# A nanobody against a LysM domain-containing protein

The starting design was a nanobody (VHH) that lay against a LysM domain-containing protein from Bacillota, chiefly along the target's short helix and neighbouring strands. Every structure and every judgement of binding here comes from computational prediction, not measurement.

Target sequence: MGGVTDGFDYVTQEGDTFDMLALDAYNDEFRAEEIIRANPRYAGVVIFDAGVALRIPYLETAAPETLPPWKR

Starting nanobody: QVQLVESGGGSAQPGGSLRLSCAVSGSISGLIIMGWFRQAPGKQRELVARIGRRFSLINYADSVKGRFTISRDNGWNTVYLQSNSLKPEDSAVYYCNVKMRDYSTGGFEDYWGQGTQVTVSS

A model of the two together, with the target as the first chain:
Amino acid sequence: MGGVTDGFDYVTQEGDTFDMLALDAYNDEFRAEEIIRANPRYAGVVIFDAGVALRIPYLETAAPETLPPWKR
Amino acid sequence: QVQLVESGGGSAQPGGSLRLSCAVSGSISGLIIMGWFRQAPGKQRELVARIGRRFSLINYADSVKGRFTISRDNGWNTVYLQSNSLKPEDSAVYYCNVKMRDYSTGGFEDYWGQGTQVTVSS
Repeated sequence: MGGVTDGFDYVTQEGDTFDMLALDAYNDEFRAEEIIRANPRYAGVVIFDAGVALRIPYLETAAPETLPPWKR
Repeated sequence: QVQLVESGGGSAQPGGSLRLSCAVSGSISGLIIMGWFRQAPGKQRELVARIGRRFSLINYADSVKGRFTISRDNGWNTVYLQSNSLKPEDSAVYYCNVKMRDYSTGGFEDYWGQGTQVTVSS
């Protein structure tokens, strides 16, 4: 069972990108590398076709200080 | 490209309830997140609640958990905020927000409504 992170499975839709999925999952598009690390075989993908199976990890720490983009 | 119109704001007594609505018109094909923000005088705009389109994940600010509920219609044309057990510190202008993929830049674009005032008497 090595390599399986705690999280949930997702099948991509056409046009998905790691940063938009991070925005959806974590409210932080800058956490895209968390998803990339969970899916190393797809690390080179810029824009997904539909139908790619990804693991979306739960982030271990629950208290993010995520600011809205207009606060950065 | 999209237009957001809030409604349902107004005055409430402490412990009261208000239901905010936001109608989203225009193309929603690039929609990623719908949410509610609020801004009190002299403070920065803060996230209240959001719901993501791909995963249907909902997040609340700690200050509203258990009192406020975000929801939406099946078509992602309307987002709601049921605001129960209102407190004076909830007084603010509430803004509907939609975050969209901007396909021309590869980045994201925020769209905002004009805001609706919520005033809870102290």

Residues are numbered sequentially along each chain, not by an antibody scheme. The binder's Ile32 and Ile33 in CDR1, with Lys99 and Phe108 in CDR3, gathered around the target's Leu23. In CDR2, Phe55 covered a largely hydrophobic patch between helix and strands. The binder's Arg54 and Arg101 formed salt bridges with the target's Asp16 and Asp19, respectively.

Each design was made from, and compared with, the best one so far, called the parent. Edited residues always belong to the binder, and the residues they touch to the target.

## Leucine in place of Arg54, proline in place of Phe55

Arg54 had hydrogen-bonded to the target's Tyr10 as well as pairing with Asp16. Phe55 had rested against Phe8, Tyr10, Leu21, Asp24, Ala25 and Ile56. The model judged this design far less likely to bind, and the parent stayed. The binder shifted, Pro55 made no lasting contact, and Leu54 took over only part of the vacated patch. Although the binder's Arg53 now paired with Asp16, that apparently could not replace the lost aromatic ring and hydrogen bond.

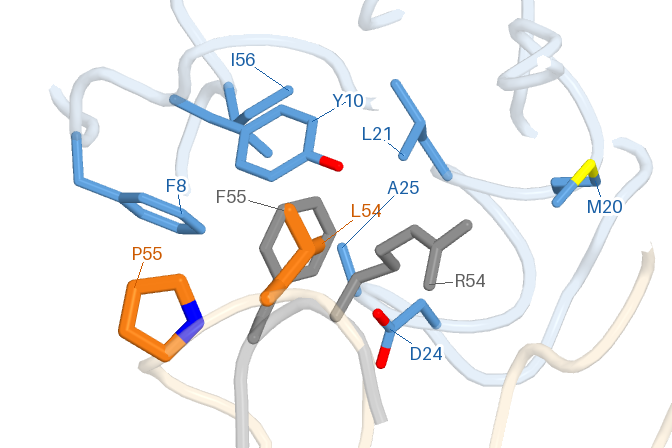
Leu54 and Pro55 with the target's Phe8, Tyr10, Leu21, Asp24 and Ile56; in close-ups, old side chains are gray, new ones orange and target residues blue. These views use one predicted model apiece and draw its polar contacts as dashes; the text counts only contacts that most of the models share.

## Phenylalanine in place of Ser29, aspartate in place of Ser56

Neither serine had maintained contact with the target. With these edits the nanobody was more likely to bind, by the model, and it became the parent. Phe29 lay against the target's Glu14, while Asp56 stayed clear of the interface. The binder's Tyr103 also gained a hydrogen bond to the backbone of the target's Gly15. Wider coverage of this loop plausibly helped, though neither edit was tested alone.

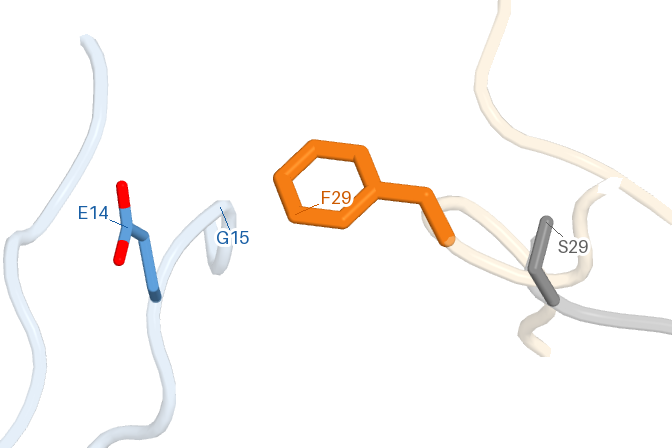
The edit from Ser29 to phenylalanine, beside the target's Glu14 and Gly15.

## Leucine in place of Phe55, tyrosine in place of Phe108

Phe55 had filled the hydrophobic patch, and Phe108 had touched the target's Asp19, Met20, Leu23 and Glu29. Predicted binding became less likely, so the edits were dropped. Tyr108 added hydrogen bonds to Asp19 and the Met20 backbone, but Leu55 fell short of Leu21 and Ile56. Incomplete filling of the patch may have outweighed the polar gains.

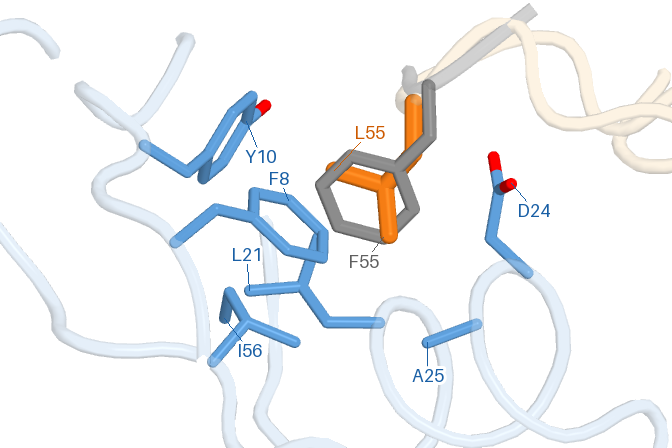
Leucine replacing Phe55, with the target's Phe8, Tyr10, Leu21 and Ile56.

## Leucine in place of Ile32, glycine in place of Lys99

Both original residues had leaned on the target's Leu23, and Ile32 also on Met20. This design was discarded as far less likely to bind in the model. The binder moved, Leu32 retained only Met20, and Gly99 had no stable partner. Uncovering Leu23 from both sides was a likely cost.

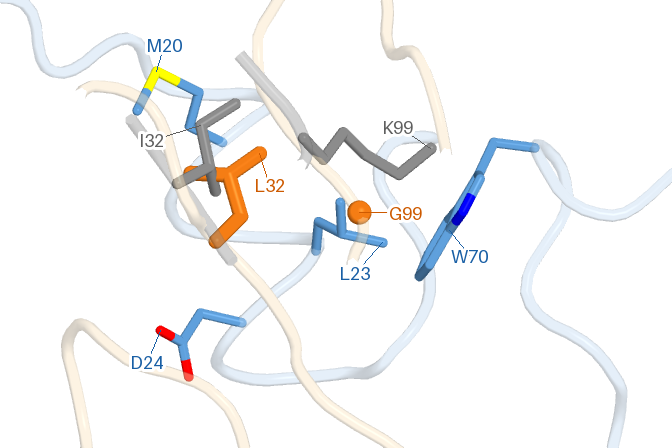
Leu32 and Gly99 with the target's Met20, Leu23, Asp24 and Trp70.

## Tyrosine in place of both Ile32 and Phe55

Ile32 had sat on the target's Met20 and Leu23, and Phe55 in the patch reaching Leu21 and Ile56. The computed likelihood of binding fell far below the parent's, and the parent was kept. No reliable placement emerged, so contacts cannot explain the result. A ring at position 32 might crowd the helix, or a hydroxyl at 55 might be costly to bury.

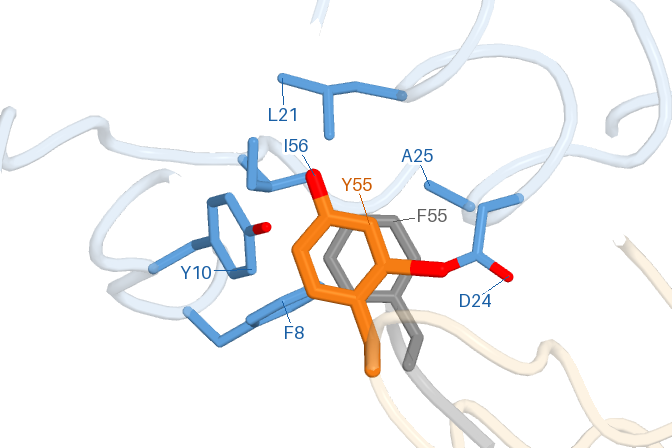
Tyrosine replacing Phe55, with the target's Phe8, Tyr10, Leu21 and Ile56.

## Asparagine in place of Phe55, leucine in place of Phe108

These rings had covered the target's hydrophobic patch and the helix face around Met20, respectively. By the model, the design was much less likely to bind, and it went no further. Its position on the target was uncertain. Shrinking both side chains, and making one polar, presumably left too little nonpolar surface to bury.

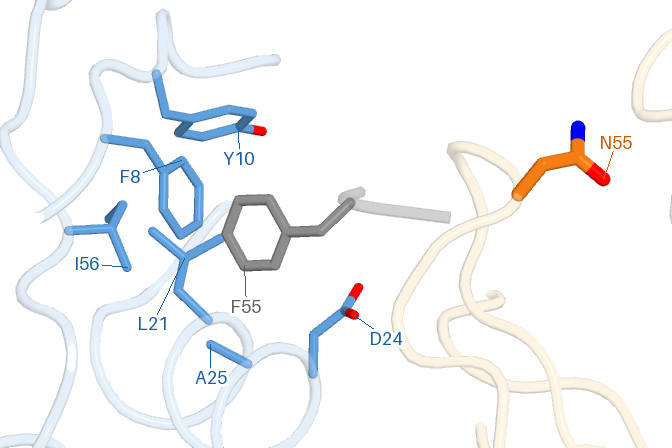
Asparagine replacing Phe55, superposed near the target's Phe8, Tyr10, Leu21 and Ile56.

## Leucine in place of Arg50, glutamate in place of Tyr103

In the parent, Arg50 had only grazed the target's Leu23 and Asp24. Tyr103 had hydrogen-bonded to the Gly15 backbone and lain against Ile47. Binding was far less likely in the prediction, and neither edit was retained. The binder slid, with Leu50 meeting Asn27 and Glu103 losing hold of the target. Removing a positive charge while adding a negative one may also have suited this acidic surface poorly.

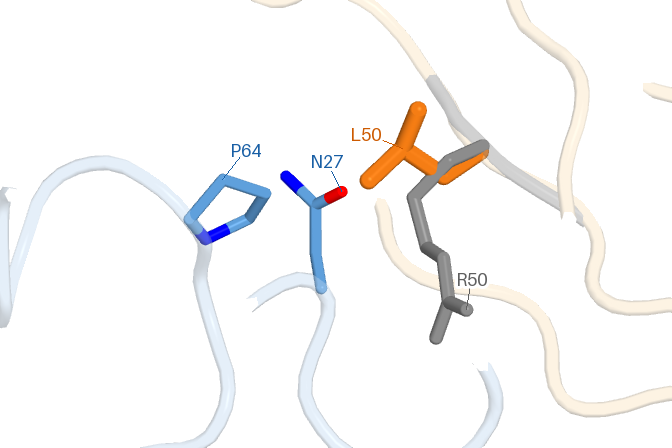
Leucine replacing Arg50, superposed beside the target's Asn27 and Pro64.

## Leucine in place of Ile33, tyrosine in place of Arg101

Ile33 had touched the target's Leu23, while Arg101 had paired with Asp19 and rested on Met20. The model found this design about as likely to bind as the parent, which remained. Leu33 preserved the Leu23 contact, and Tyr101 lay against Thr17 and Met20. The salt bridge thus seemed dispensable, perhaps because the ring's packing compensated.

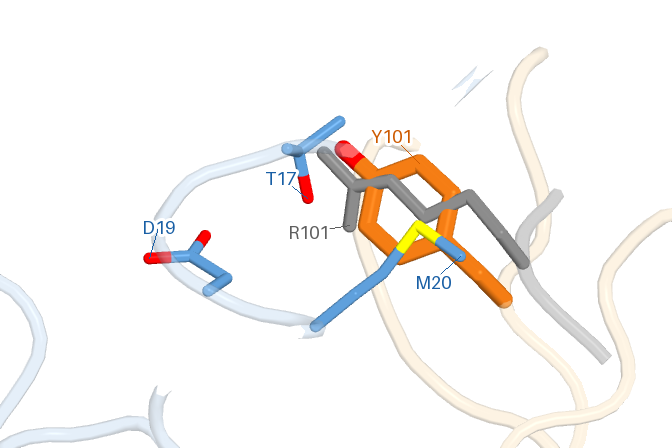
Tyrosine replacing Arg101, with the target's Thr17, Asp19 and Met20.

## Glutamate in place of Gly52, glycine in place of Lys99

Gly52 had just brushed the target's Asp24, and Lys99 had lain against Leu23. The pair left the nanobody far less likely to bind, by the model, and was abandoned. The binder adopted a different orientation, with Glu52 touching Trp70 but close to the like-charged Asp24. Repulsion is a plausible cause, though Gly99 again gave up the Leu23 contact.

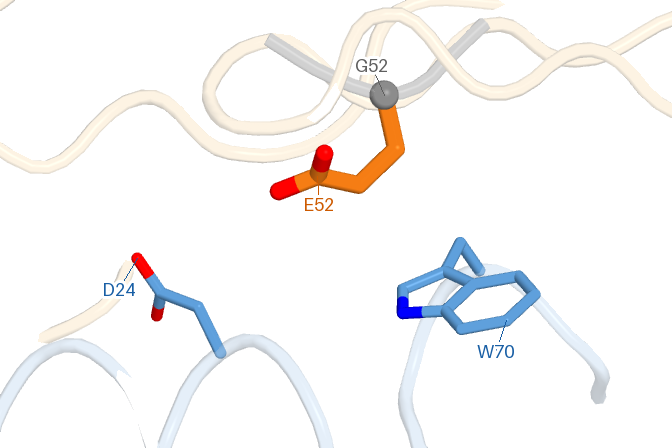
Glutamate replacing Gly52, superposed near the target's Asp24 and Trp70.

## Valine in place of Phe55, lysine in place of Tyr103

Phe55 had spanned the target's hydrophobic patch, and Tyr103 had held Gly15 and Ile47. Far less likely to bind according to the model, this design did not displace the parent. In a shifted complex, Val55 kept Phe8, Asp24 and Ala25 but missed Tyr10, Leu21 and Ile56. Lys103 found no lasting partner. Since neither charge had held the site at 103, it seemed to suit a ring better.

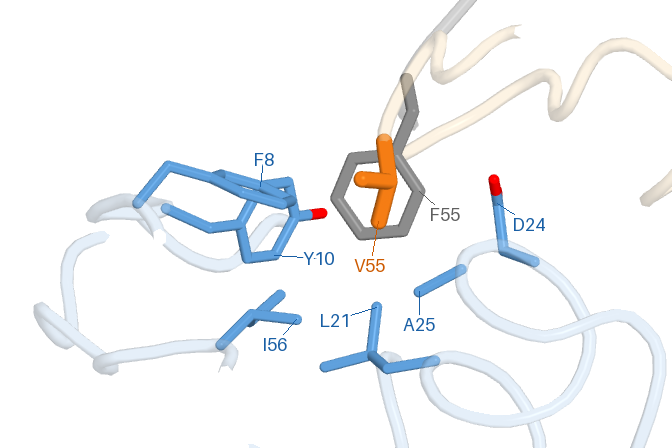
Valine replacing Phe55, with the target's Phe8, Tyr10, Leu21, Ala25 and Ile56.

## Valine in place of Phe29, glycine in place of Arg50

Phe29 had covered the target's Glu14, whereas Arg50 had been at the fringe of Leu23 and Asp24. The prediction made binding less likely, and the parent stood. Neither replacement kept in touch with the target. Valine was probably too short to reach Glu14, although the missing arginine may have contributed.

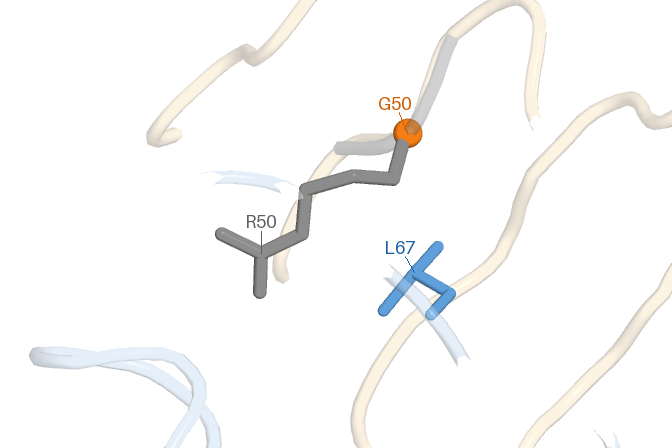
Glycine replacing Arg50, superposed with the target's Leu67.

## Valine in place of Leu57, tyrosine in place of Gly106

Leu57 had rested on the target's Ala25, and Gly106 had skimmed Asp19. The modelled likelihood of binding was essentially unchanged, so the edits were not adopted. Val57 made only glancing contact with Asp24 and Ala25, while Tyr106 reached Val46 and Ile47. The loss and gain may have cancelled, or both may have mattered little.

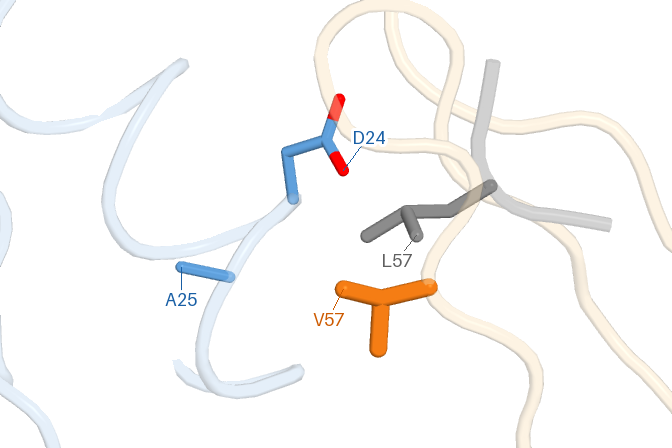
Valine replacing Leu57, beside the target's Asp24 and Ala25.

## Tyrosine in place of Gly52, asparagine in place of Arg53

Both positions had faced the target's Asp24, Gly52 loosely and Arg53 through a backbone hydrogen bond. The model rated the design far less likely to bind, and it was set aside. It yielded no dependable complex to inspect. A tyrosine may simply have been too bulky so near the helix.

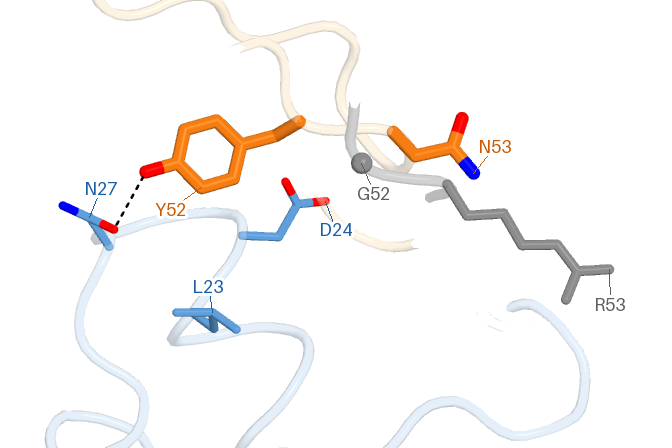
Tyr52 and Asn53 with the target's Leu23, Asp24 and Asn27.

## Leucine in place of Ile28, valine in place of Ile32

Ile28 had stayed off the target, while Ile32 had touched Met20 and Leu23. This design was more likely to bind, by the model, and took over as parent. Leu28 remained outside the interface, and Val32 kept both helix contacts. The binder's Arg50 regained a hydrogen bond to the backbone of the target's Leu23. A smaller side chain may have let the helix settle closer, but the contacts changed too little to be sure.

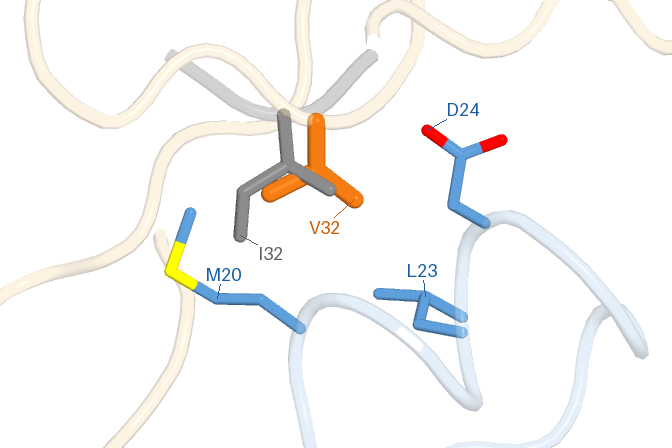
Valine replacing Ile32, with the target's Met20, Leu23 and Asp24.

## Valine in place of Ile33, asparagine in place of Tyr103

Ile33 had met the target's Leu23, and Tyr103 had bridged Gly15 and Ile47. The edits made binding less likely in the model and were not carried forward. Val33 still touched Leu23 and Asn103 still touched Ile47, but the Gly15 hydrogen bond was gone. The binder's Phe29 also left the target's Glu14, suggesting a looser hold on that whole loop.

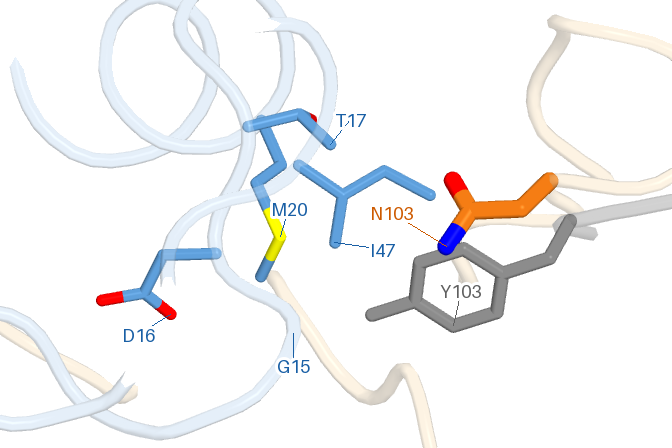
Asparagine replacing Tyr103, with the target's Gly15, Asp16, Thr17 and Ile47.

## Threonine in place of Gly52, methionine in place of Leu57

Gly52 had made only faint contact with the target's Asp24, and Leu57 had sat on Ala25. By the model, binding became more likely, and this design became the parent. Thr52 hydrogen-bonded to Asp24 and Met57 reached Trp70, while the binder's Arg50 lost its hydrogen bonds to the helix backbone. A small hydroxyl donor plausibly suited Asp24 where glutamate and tyrosine had not, though methionine may share the credit.

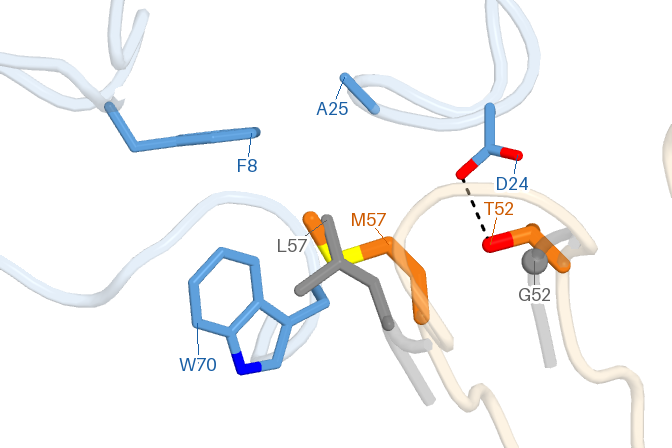
Thr52 and Met57 with the target's Phe8, Asp24, Ala25 and Trp70.

## Serine in place of Gly30, leucine in place of Val32

Gly30 had lightly touched the target's Met20, and Val32 had contacted both Met20 and Leu23. The resulting design was much less likely to bind, as computed, and the parent was retained. Ser30 made no stable contact, and Leu32 again lost Leu23. The binder's Phe29 also came off the target's Glu14 and Gly15. Leucine's shape probably fitted poorly here, though losing glycine could also have altered CDR1.

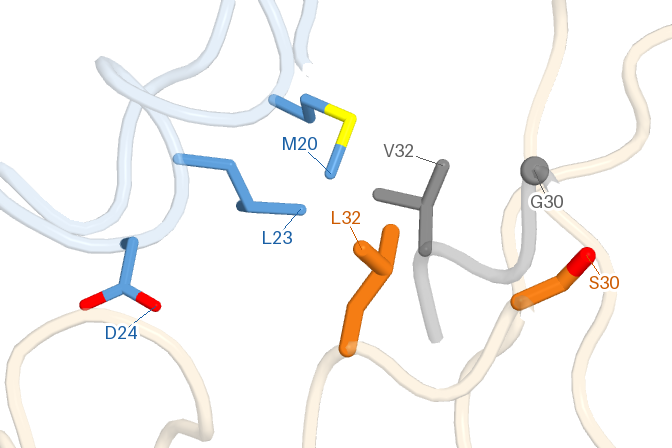
Ser30 and Leu32 with the target's Met20, Leu23 and Asp24.

## What the target wants from a binder

The best design overall carried Leu28, Phe29, Val32, Thr52, Asp56 and Met57. By the model it was far more likely to bind than the starting nanobody, and its interface was predicted with confidence.

Final nanobody: QVQLVESGGGSAQPGGSLRLSCAVSGSLFGLVIMGWFRQAPGKQRELVARITRRFDMINYADSVKGRFTISRDNGWNTVYLQSNSLKPEDSAVYYCNVKMRDYSTGGFEDYWGQGTQVTVSS

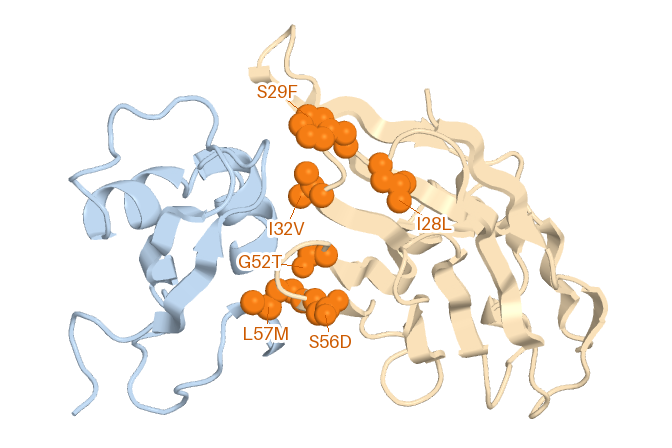
The final complex, with the target pale blue, the binder pale orange and side chains that differ from the start as orange spheres.

Because edits came in pairs, preferences at single positions remain inferences. The predictions favor phenylalanine at binder position 55, filling the patch formed by the target's Phe8, Tyr10, Leu21, Ala25 and Ile56; every design that replaced it fared worse. Beside it they favor Arg54, linking the target's Tyr10 and Asp16. Over the target's Met20 and Leu23, they favor a compact, beta-branched residue at 32, supported by an aliphatic residue at 33 and Phe108.

Around this core, the predictions favor aromatic rings at binder positions 29 and 103 against the target's Glu14 and Gly15, with Tyr103 supplying a hydrogen bond to the backbone. They also favor a small hydrogen-bond donor at 52 for the target's Asp24, together with a long, flexible residue at 57 for Trp70. Positions 101 and 106 appeared more tolerant.

The predictions argue against leucine or tyrosine at 32, an acidic or bulky residue at 52, and a charged residue at 103. Designs that removed the binder's Arg50 or Lys99 also fared worse, although their companion edits could account for that.